A single cysteine, the only one in the chain, sits on a helix of the plasmid stabilization system protein that served as the target here. Around it, helices and strands mix charged side chains with leucines and other hydrophobic residues. The binder was a nanobody, numbered sequentially along its chain rather than by an antibody scheme.

Target: MSRTILLEKHALKFLEKLDKDTACRIVEKLERLENDSIPPDARKLISLKQSSYRIRVGDYRILYRIEKDSIVVFSINKRSVVYKR

Starting nanobody: QVQLVESGGGLVQAGGSLRLSCAASGYTSDILWVGWFRQAPGKEREGVAAMSRRSNLLLYADSVKGRFTISRDKGKNTVYLQMDSLKPEDTATYYCAALTGVLFRRYVSHWGQGTQVTVSS

Predicted complex (target, then binder):
Amino acid sequence: MSRTILLEKHALKFLEKLDKDTACRIVEKLERLENDSIPPDARKLISLKQSSYRIRVGDYRILYRIEKDSIVVFSINKRSVVYKR
Amino acid sequence: QVQLVESGGGLVQAGGSLRLSCAASGYTSDILWVGWFRQAPGKEREGVAAMSRRSNLLLYADSVKGRFTISRDKGKNTVYLQMDSLKPEDTATYYCAALTGVLFRRYVSHWGQGTQVTVSS
Repeated sequence: MSRTILLEKHALKFLEKLDKDTACRIVEKLERLENDSIPPDARKLISLKQSSYRIRVGDYRILYRIEKDSIVVFSINKRSVVYKR
Repeated sequence: QVQLVESGGGLVQAGGSLRLSCAASGYTSDILWVGWFRQAPGKEREGVAAMSRRSNLLLYADSVKGRFTISRDKGKNTVYLQMDSLKPEDTATYYCAALTGVLFRRYVSHWGQGTQVTVSS
């Protein structure tokens, strides 16, 4: 069934800094997770919780986890910072 | 033309509940979100909660997460804000808003007239 998609504080604050068009493109990608929580471009994050994934929008990386009734976006970052973790 | 009419405000004791309604019509295609803002005396108007028009994506301010729930009716013409466990700090004028982006004031294209919520201690 569809899950509620929630943004944690860091992800929401990151979106606040972006221009309107970029923020909208990221939100559109997030909205698709409602119907497909692990889309083909999702990459599982082994070093984190079991149900954590990464997807991309342009230069931006979006990290989320799947919980019982929700998808929780906990990070949005730009460039290679995400890879160097 | 976008029209937003709020109702459901009032006076309630701390710990109590209220449900706000926003009857909305005339959305243009660039309106992506509908939600609630509030303004306490002497403060800037701040985002409270918003709901995507096309999905179950919800946004909440940290201060209301877990206490407030945004929802809409089946026809998507009425948006609700269920406010539980109210605190005196929640006292404000609450505005329904139509947004062309995420839950930030700069993306609001249309405002309702506002409804007063007062939480007494």

All structures and changes in binding described here were computed, not measured. Each trial made mutations in the nanobody and compared the variant with the parent sequence, the best design up to that point.

## Trial 1: N56H/R106M

N56H altered CDR2 and R106M altered CDR3. The starting design had no reliable pose, so neither old residue had known partners. The variant underperformed in silico. It also lacked a dependable pose, leaving no contacts to explain the drop.

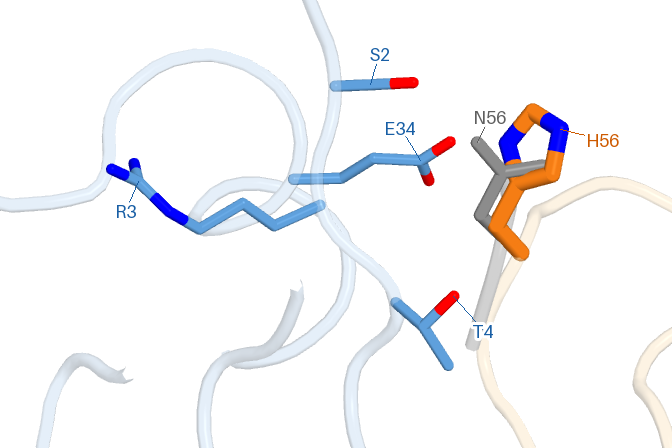
N56H near target S2, R3, T4 and E34, with the old side chain gray, the new one orange and target residues blue. These views use one predicted model apiece and draw its polar contacts as dashes; a bond that most other predictions lack is treated as absent in the text.

## Trial 2: L32K/F104L

L32K put a charge into CDR1, and F104L removed a ring from CDR3, both at positions with unknown contacts. Predicted binding was essentially unchanged. The pose remained uncertain, and the parent sequence was kept.

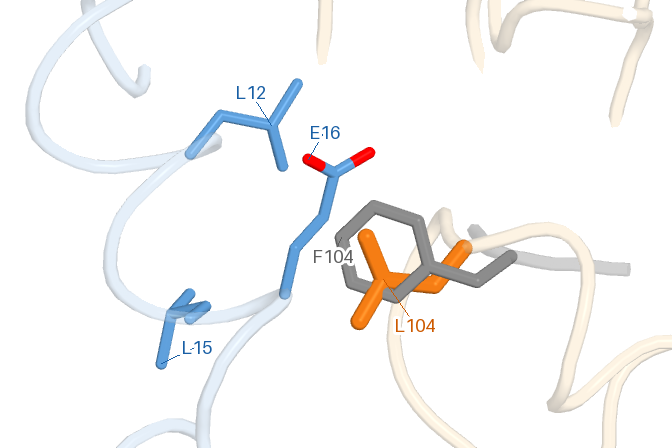
F104L with target L12, L15 and E16.

## Trial 3: L32K/L103D

L32K returned alongside L103D in CDR3, with neither leucine yet assigned a partner. This variant outperformed the start by a wide margin in silico and became the parent sequence. A credible pose emerged, but K32 made no consistent target contact, and D103 lay against target E16, where like charges should repel. These contacts do not explain the gain.

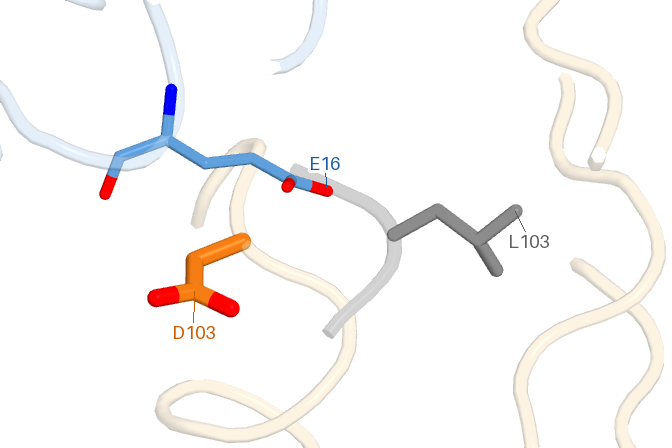
L103D beside target E16, with the old binder laid onto the new pose.

## Trial 4: N56M/G101N

Before N56M/G101N, N56 hydrogen-bonded to target E34 through both side chain and backbone, and paired its backbone with target I5. G101 in CDR3 only grazed target K20. The variant was predicted to bind much more weakly.

M56 kept the backbone bonds and touched target T4, but lost the side-chain bond to E34. N101 rested against K20, while the binder's T100 lost its hydrogen bond to that lysine. Either lost polar contact may have mattered.

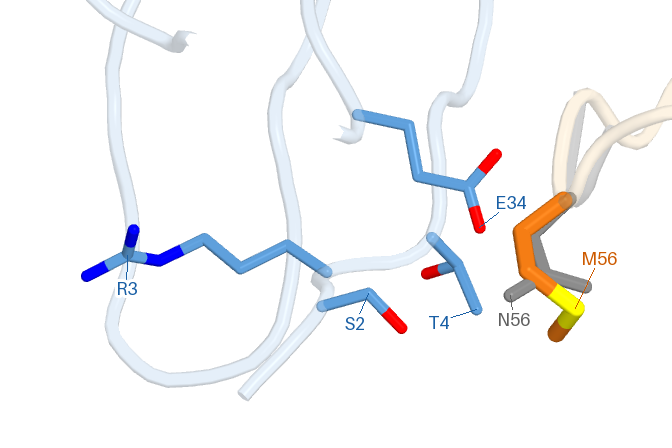
N56M among target S2, R3, T4 and E34.

## Trial 5: L57S/L59T

L57S/L59T made two CDR2 leucines small and polar. L57 had lain against target I5, L7 and E31, and L59 against L7 and L12. In silico, the variant underperformed badly. No reliable pose remained, suggesting that one or both leucines helped anchor the nanobody on this hydrophobic patch.

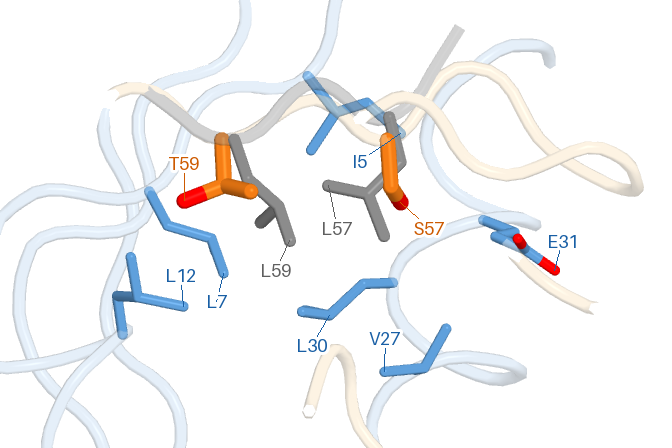
L57S/L59T laid onto the earlier design's pose, with target I5, L7, L12, V27, L30 and E31.

## Trial 6: S52G/L59N

S52G/L59N replaced a CDR2 serine that hydrogen-bonded to target E31 and the leucine covering target L7 and L12. Weaker binding was predicted. G52 had no lasting contact, and N59 reached only L12. Binder L57 gained contact with target V27, and binder L58 a backbone bond to L7, but these apparently did not compensate.

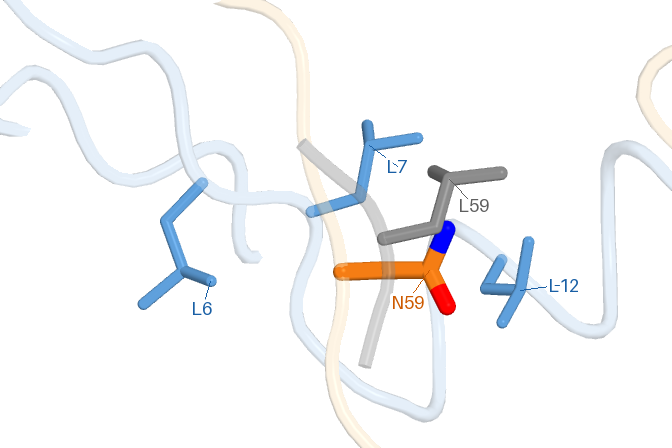
L59N beside target L6, L7 and L12.

## Trial 7: R54Y/D103R

R54 in CDR2 formed salt bridges with target E28 and E31, while D103 sat against target E16. With R54Y/D103R, predicted binding became far weaker. Although arginine might seem a natural partner for E16, the variant had no trustworthy pose. Losing the salt bridges may have contributed, but the two mutations cannot be separated.

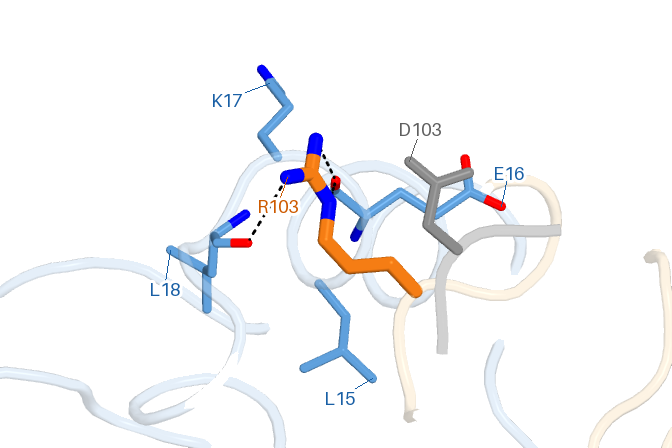
D103R near target L15, E16, K17 and L18.

## Trial 8: W33F/D103L

W33F shrank a CDR1 ring resting on target V27, and D103L restored leucine in place of the acid beside target E16. The pair outperformed the parent sequence in silico, and both mutations were carried forward.

F33 still covered V27. L103 had no persistent contact, but neighboring F104 settled against target L12 and E16. Relief of charge repulsion may have helped, as may the smaller ring.

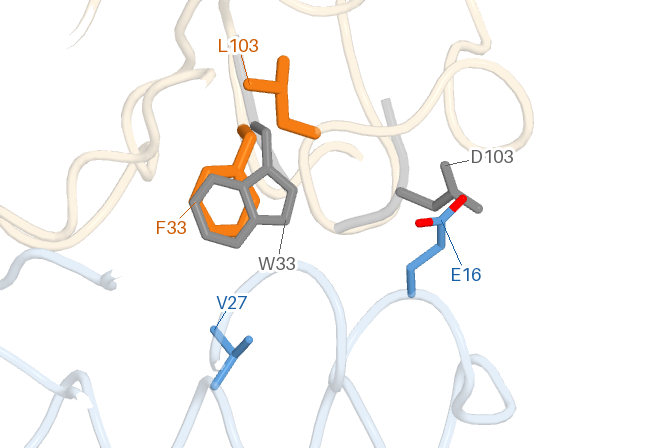
W33F/D103L with target E16 and V27.

## Trial 9: F33M/R54N

F33M/R54N exchanged the ring on target V27 and the arginine bridging target E28 and E31. The result was predicted to bind far more weakly. Neither new residue held a steady contact. CDR3 also rearranged, with V102 moving from target L15 to V27, and F104 and R106 losing hold of target E16. The ring may help seat these loops, though the lost salt bridges could also be responsible.

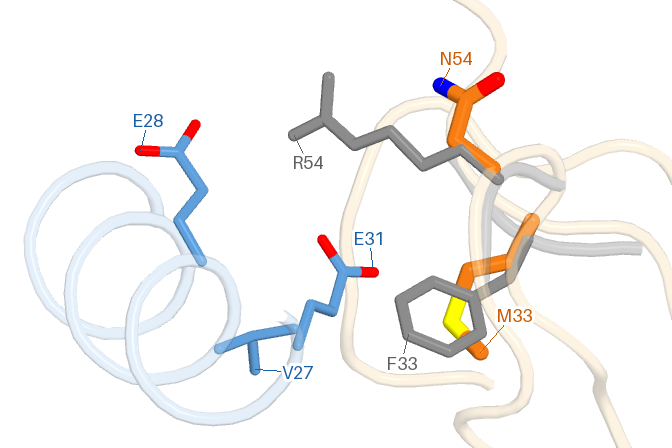
R54N/F33M with target V27, E28 and E31.

## Trial 10: S52D/L59W

S52D/L59W changed the serine bonded to target E31 and enlarged the leucine on target L7 and L12. This combination underperformed in silico. D52 brought a negative charge up to E31, and binder S55 lost its hydrogen bond to that glutamate. W59, like asparagine earlier, touched L12 but not L7. Both repulsion and poorer fit are plausible causes.

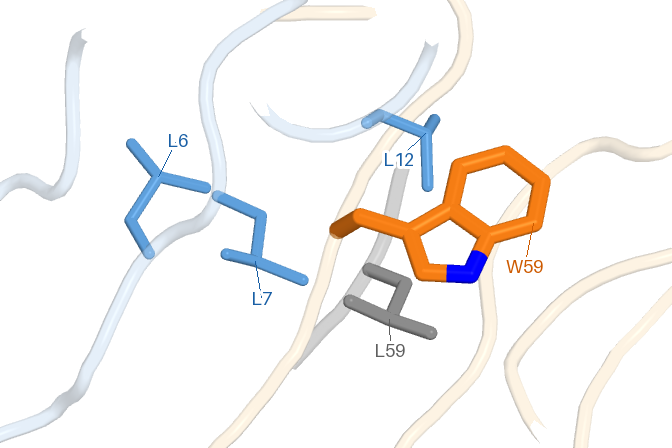
L59W beside target L6, L7 and L12.

## Trial 11: L57M/L58V

L57M/L58V kept both positions hydrophobic. L57 touched target I5 and E31, while L58 lay over T4 and L6 and shared a backbone bond with I5. The variant was predicted to bind more weakly. Yet V58 kept the same partners, and M57 added target L7, V27 and L30. The contacts offer no clear reason, and touching more residues did not ensure a better prediction.

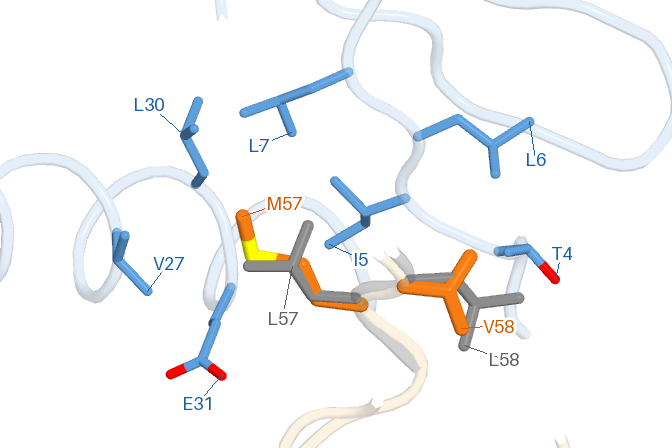
L57M/L58V with target T4, I5, L6, L7, V27, L30 and E31.

## Trial 12: S55T/F104Q

S55T added a methyl group to a CDR2 serine hydrogen-bonded to target E31. F104Q replaced the ring lying on target L12 and E16. Tighter binding was predicted, and this variant became the parent sequence.

T55 kept the hydrogen bond and also reached target E34, while Q104 touched only E16. Framework D62 gained a salt bridge with target K9, though binder R54 lost its bridge to E31. Neutral polar side chains may suit these glutamates, but neither mutation can be credited alone.

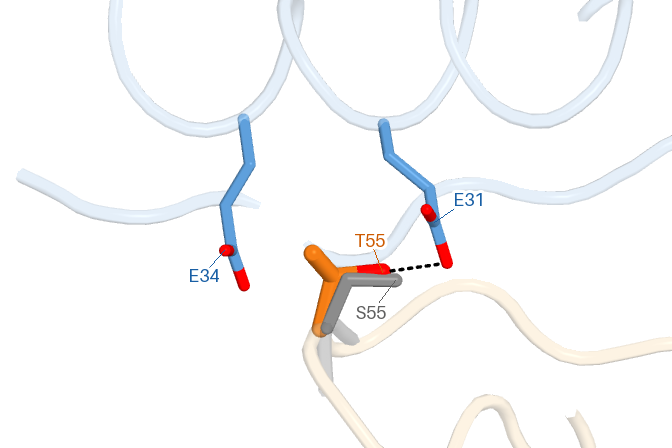
S55T with target E31 and E34.

## Trial 13: L58F/Q104E

L58F enlarged the residue over target T4 and L6, and Q104E charged the one against target E16. The parent sequence outperformed this variant in silico. F58 preserved the leucine's contacts, but E104 put acid against acid, and the salt bridge from binder D62 to target K9 disappeared. Repulsion is a reasonable suspect, although the bulkier ring may share the blame.

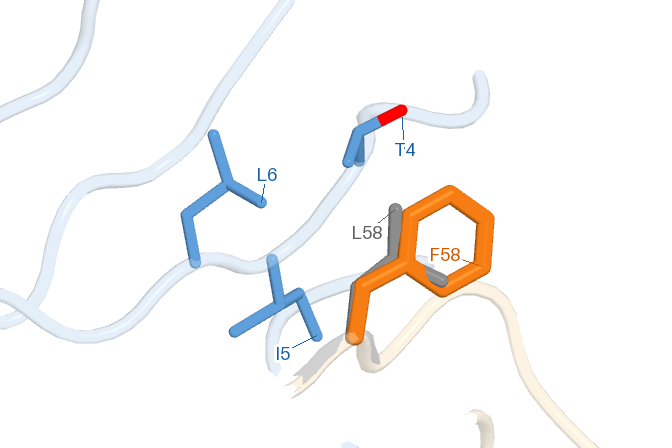
L58F over target T4, I5 and L6.

## Trial 14: F33D/L103F

F33D/L103F replaced the ring on target V27 and a leucine that only brushed target E16. Predicted binding weakened sharply. No dependable pose survived. Aspartate is a poor partner for valine, and this fits the earlier hint that position 33 favors a ring, though F103 was not tested alone.

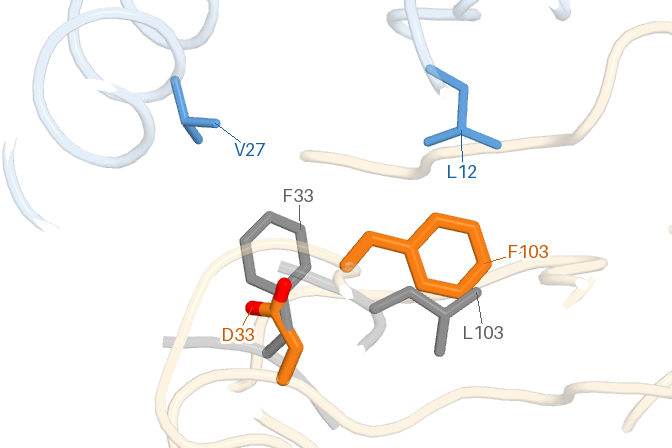
L103F/F33D with target L12 and V27.

## Trial 15: T100V/Y107L

T100V/Y107L removed two CDR3 hydroxyls. T100 had hydrogen-bonded to target K20, and Y107 had lain along that lysine and bonded to its backbone. The variant performed about as well as the parent sequence in silico and was not adopted. Both new residues touched K20 without hydrogen bonds, and binder R54 regained its bridge to target E31. The bonds to K20 therefore seemed replaceable.

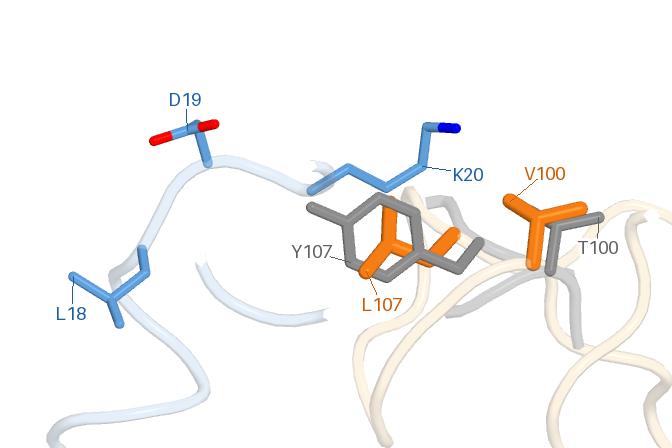
Y107L/T100V with target L18, D19 and K20.

## Trial 16: S52T/R54T

S52T/R54T changed the serine bonded to target E31 and an arginine that now only skimmed target E34. Predicted binding hardly moved, so the parent sequence stayed. T52 touched E31 without a hydrogen bond, T54 had no stable partner, and binder L57 shifted toward target L7, V27 and L30. Neither the serine's bond nor the arginine appeared essential in this background.

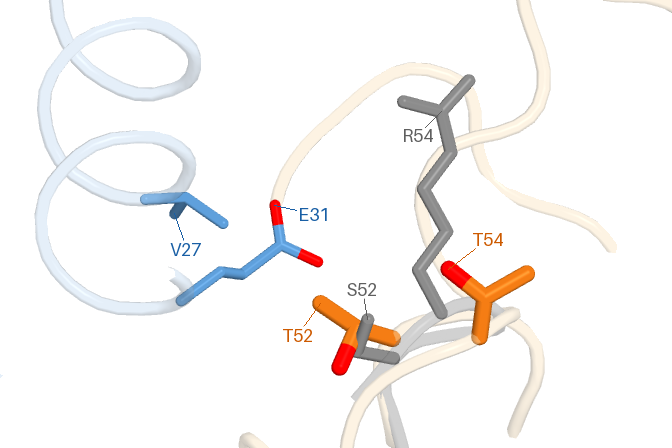
S52T/R54T with target V27 and E31.

## What the predictions favor

The best design came from trial 12 and carried L32K/W33F/S55T/F104Q. It had a confidently modelled interface and was predicted to bind far more tightly than the start.

Final nanobody: QVQLVESGGGLVQAGGSLRLSCAASGYTSDIKFVGWFRQAPGKEREGVAAMSRRTNLLLYADSVKGRFTISRDKGKNTVYLQMDSLKPEDTATYYCAALTGVLQRRYVSHWGQGTQVTVSS

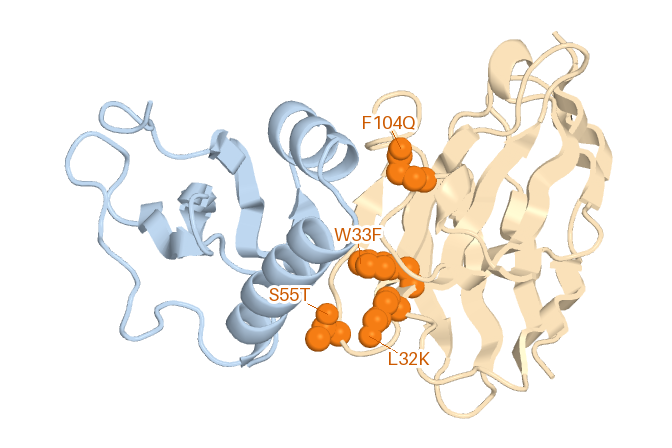
The final complex, with the target pale blue, the binder pale orange and side chains that differ from the start as orange spheres.

Because mutations came in pairs, preferences at single positions remain inferences. The predictions favor a CDR2 that runs along the target's N-terminal strand, with N56 and L58 bonding to the backbone of target I5. Leucines at binder positions 57 to 59 cover the nearby hydrophobic residues, and every variant that replaced one was predicted to bind more weakly. Binder position 33 appears to want an aromatic ring on target V27.

Around target E31 and E34, the predictions favor small neutral polar residues: serine or threonine at binder position 52, threonine at 55 and asparagine at 56. Framework D62 pairs with target K9. In CDR3, V102 covers target L15, Q104 meets E16 and R106 bonds to the nearby backbone, while positions 100 and 107 accept polar or hydrophobic contact with K20.

The predictions argue against polar replacements for the CDR2 leucines, loss of the ring at position 33, and acids facing target E31 or E16. The gain that accompanied D103 was an exception, and even that design was overtaken by one without the acid.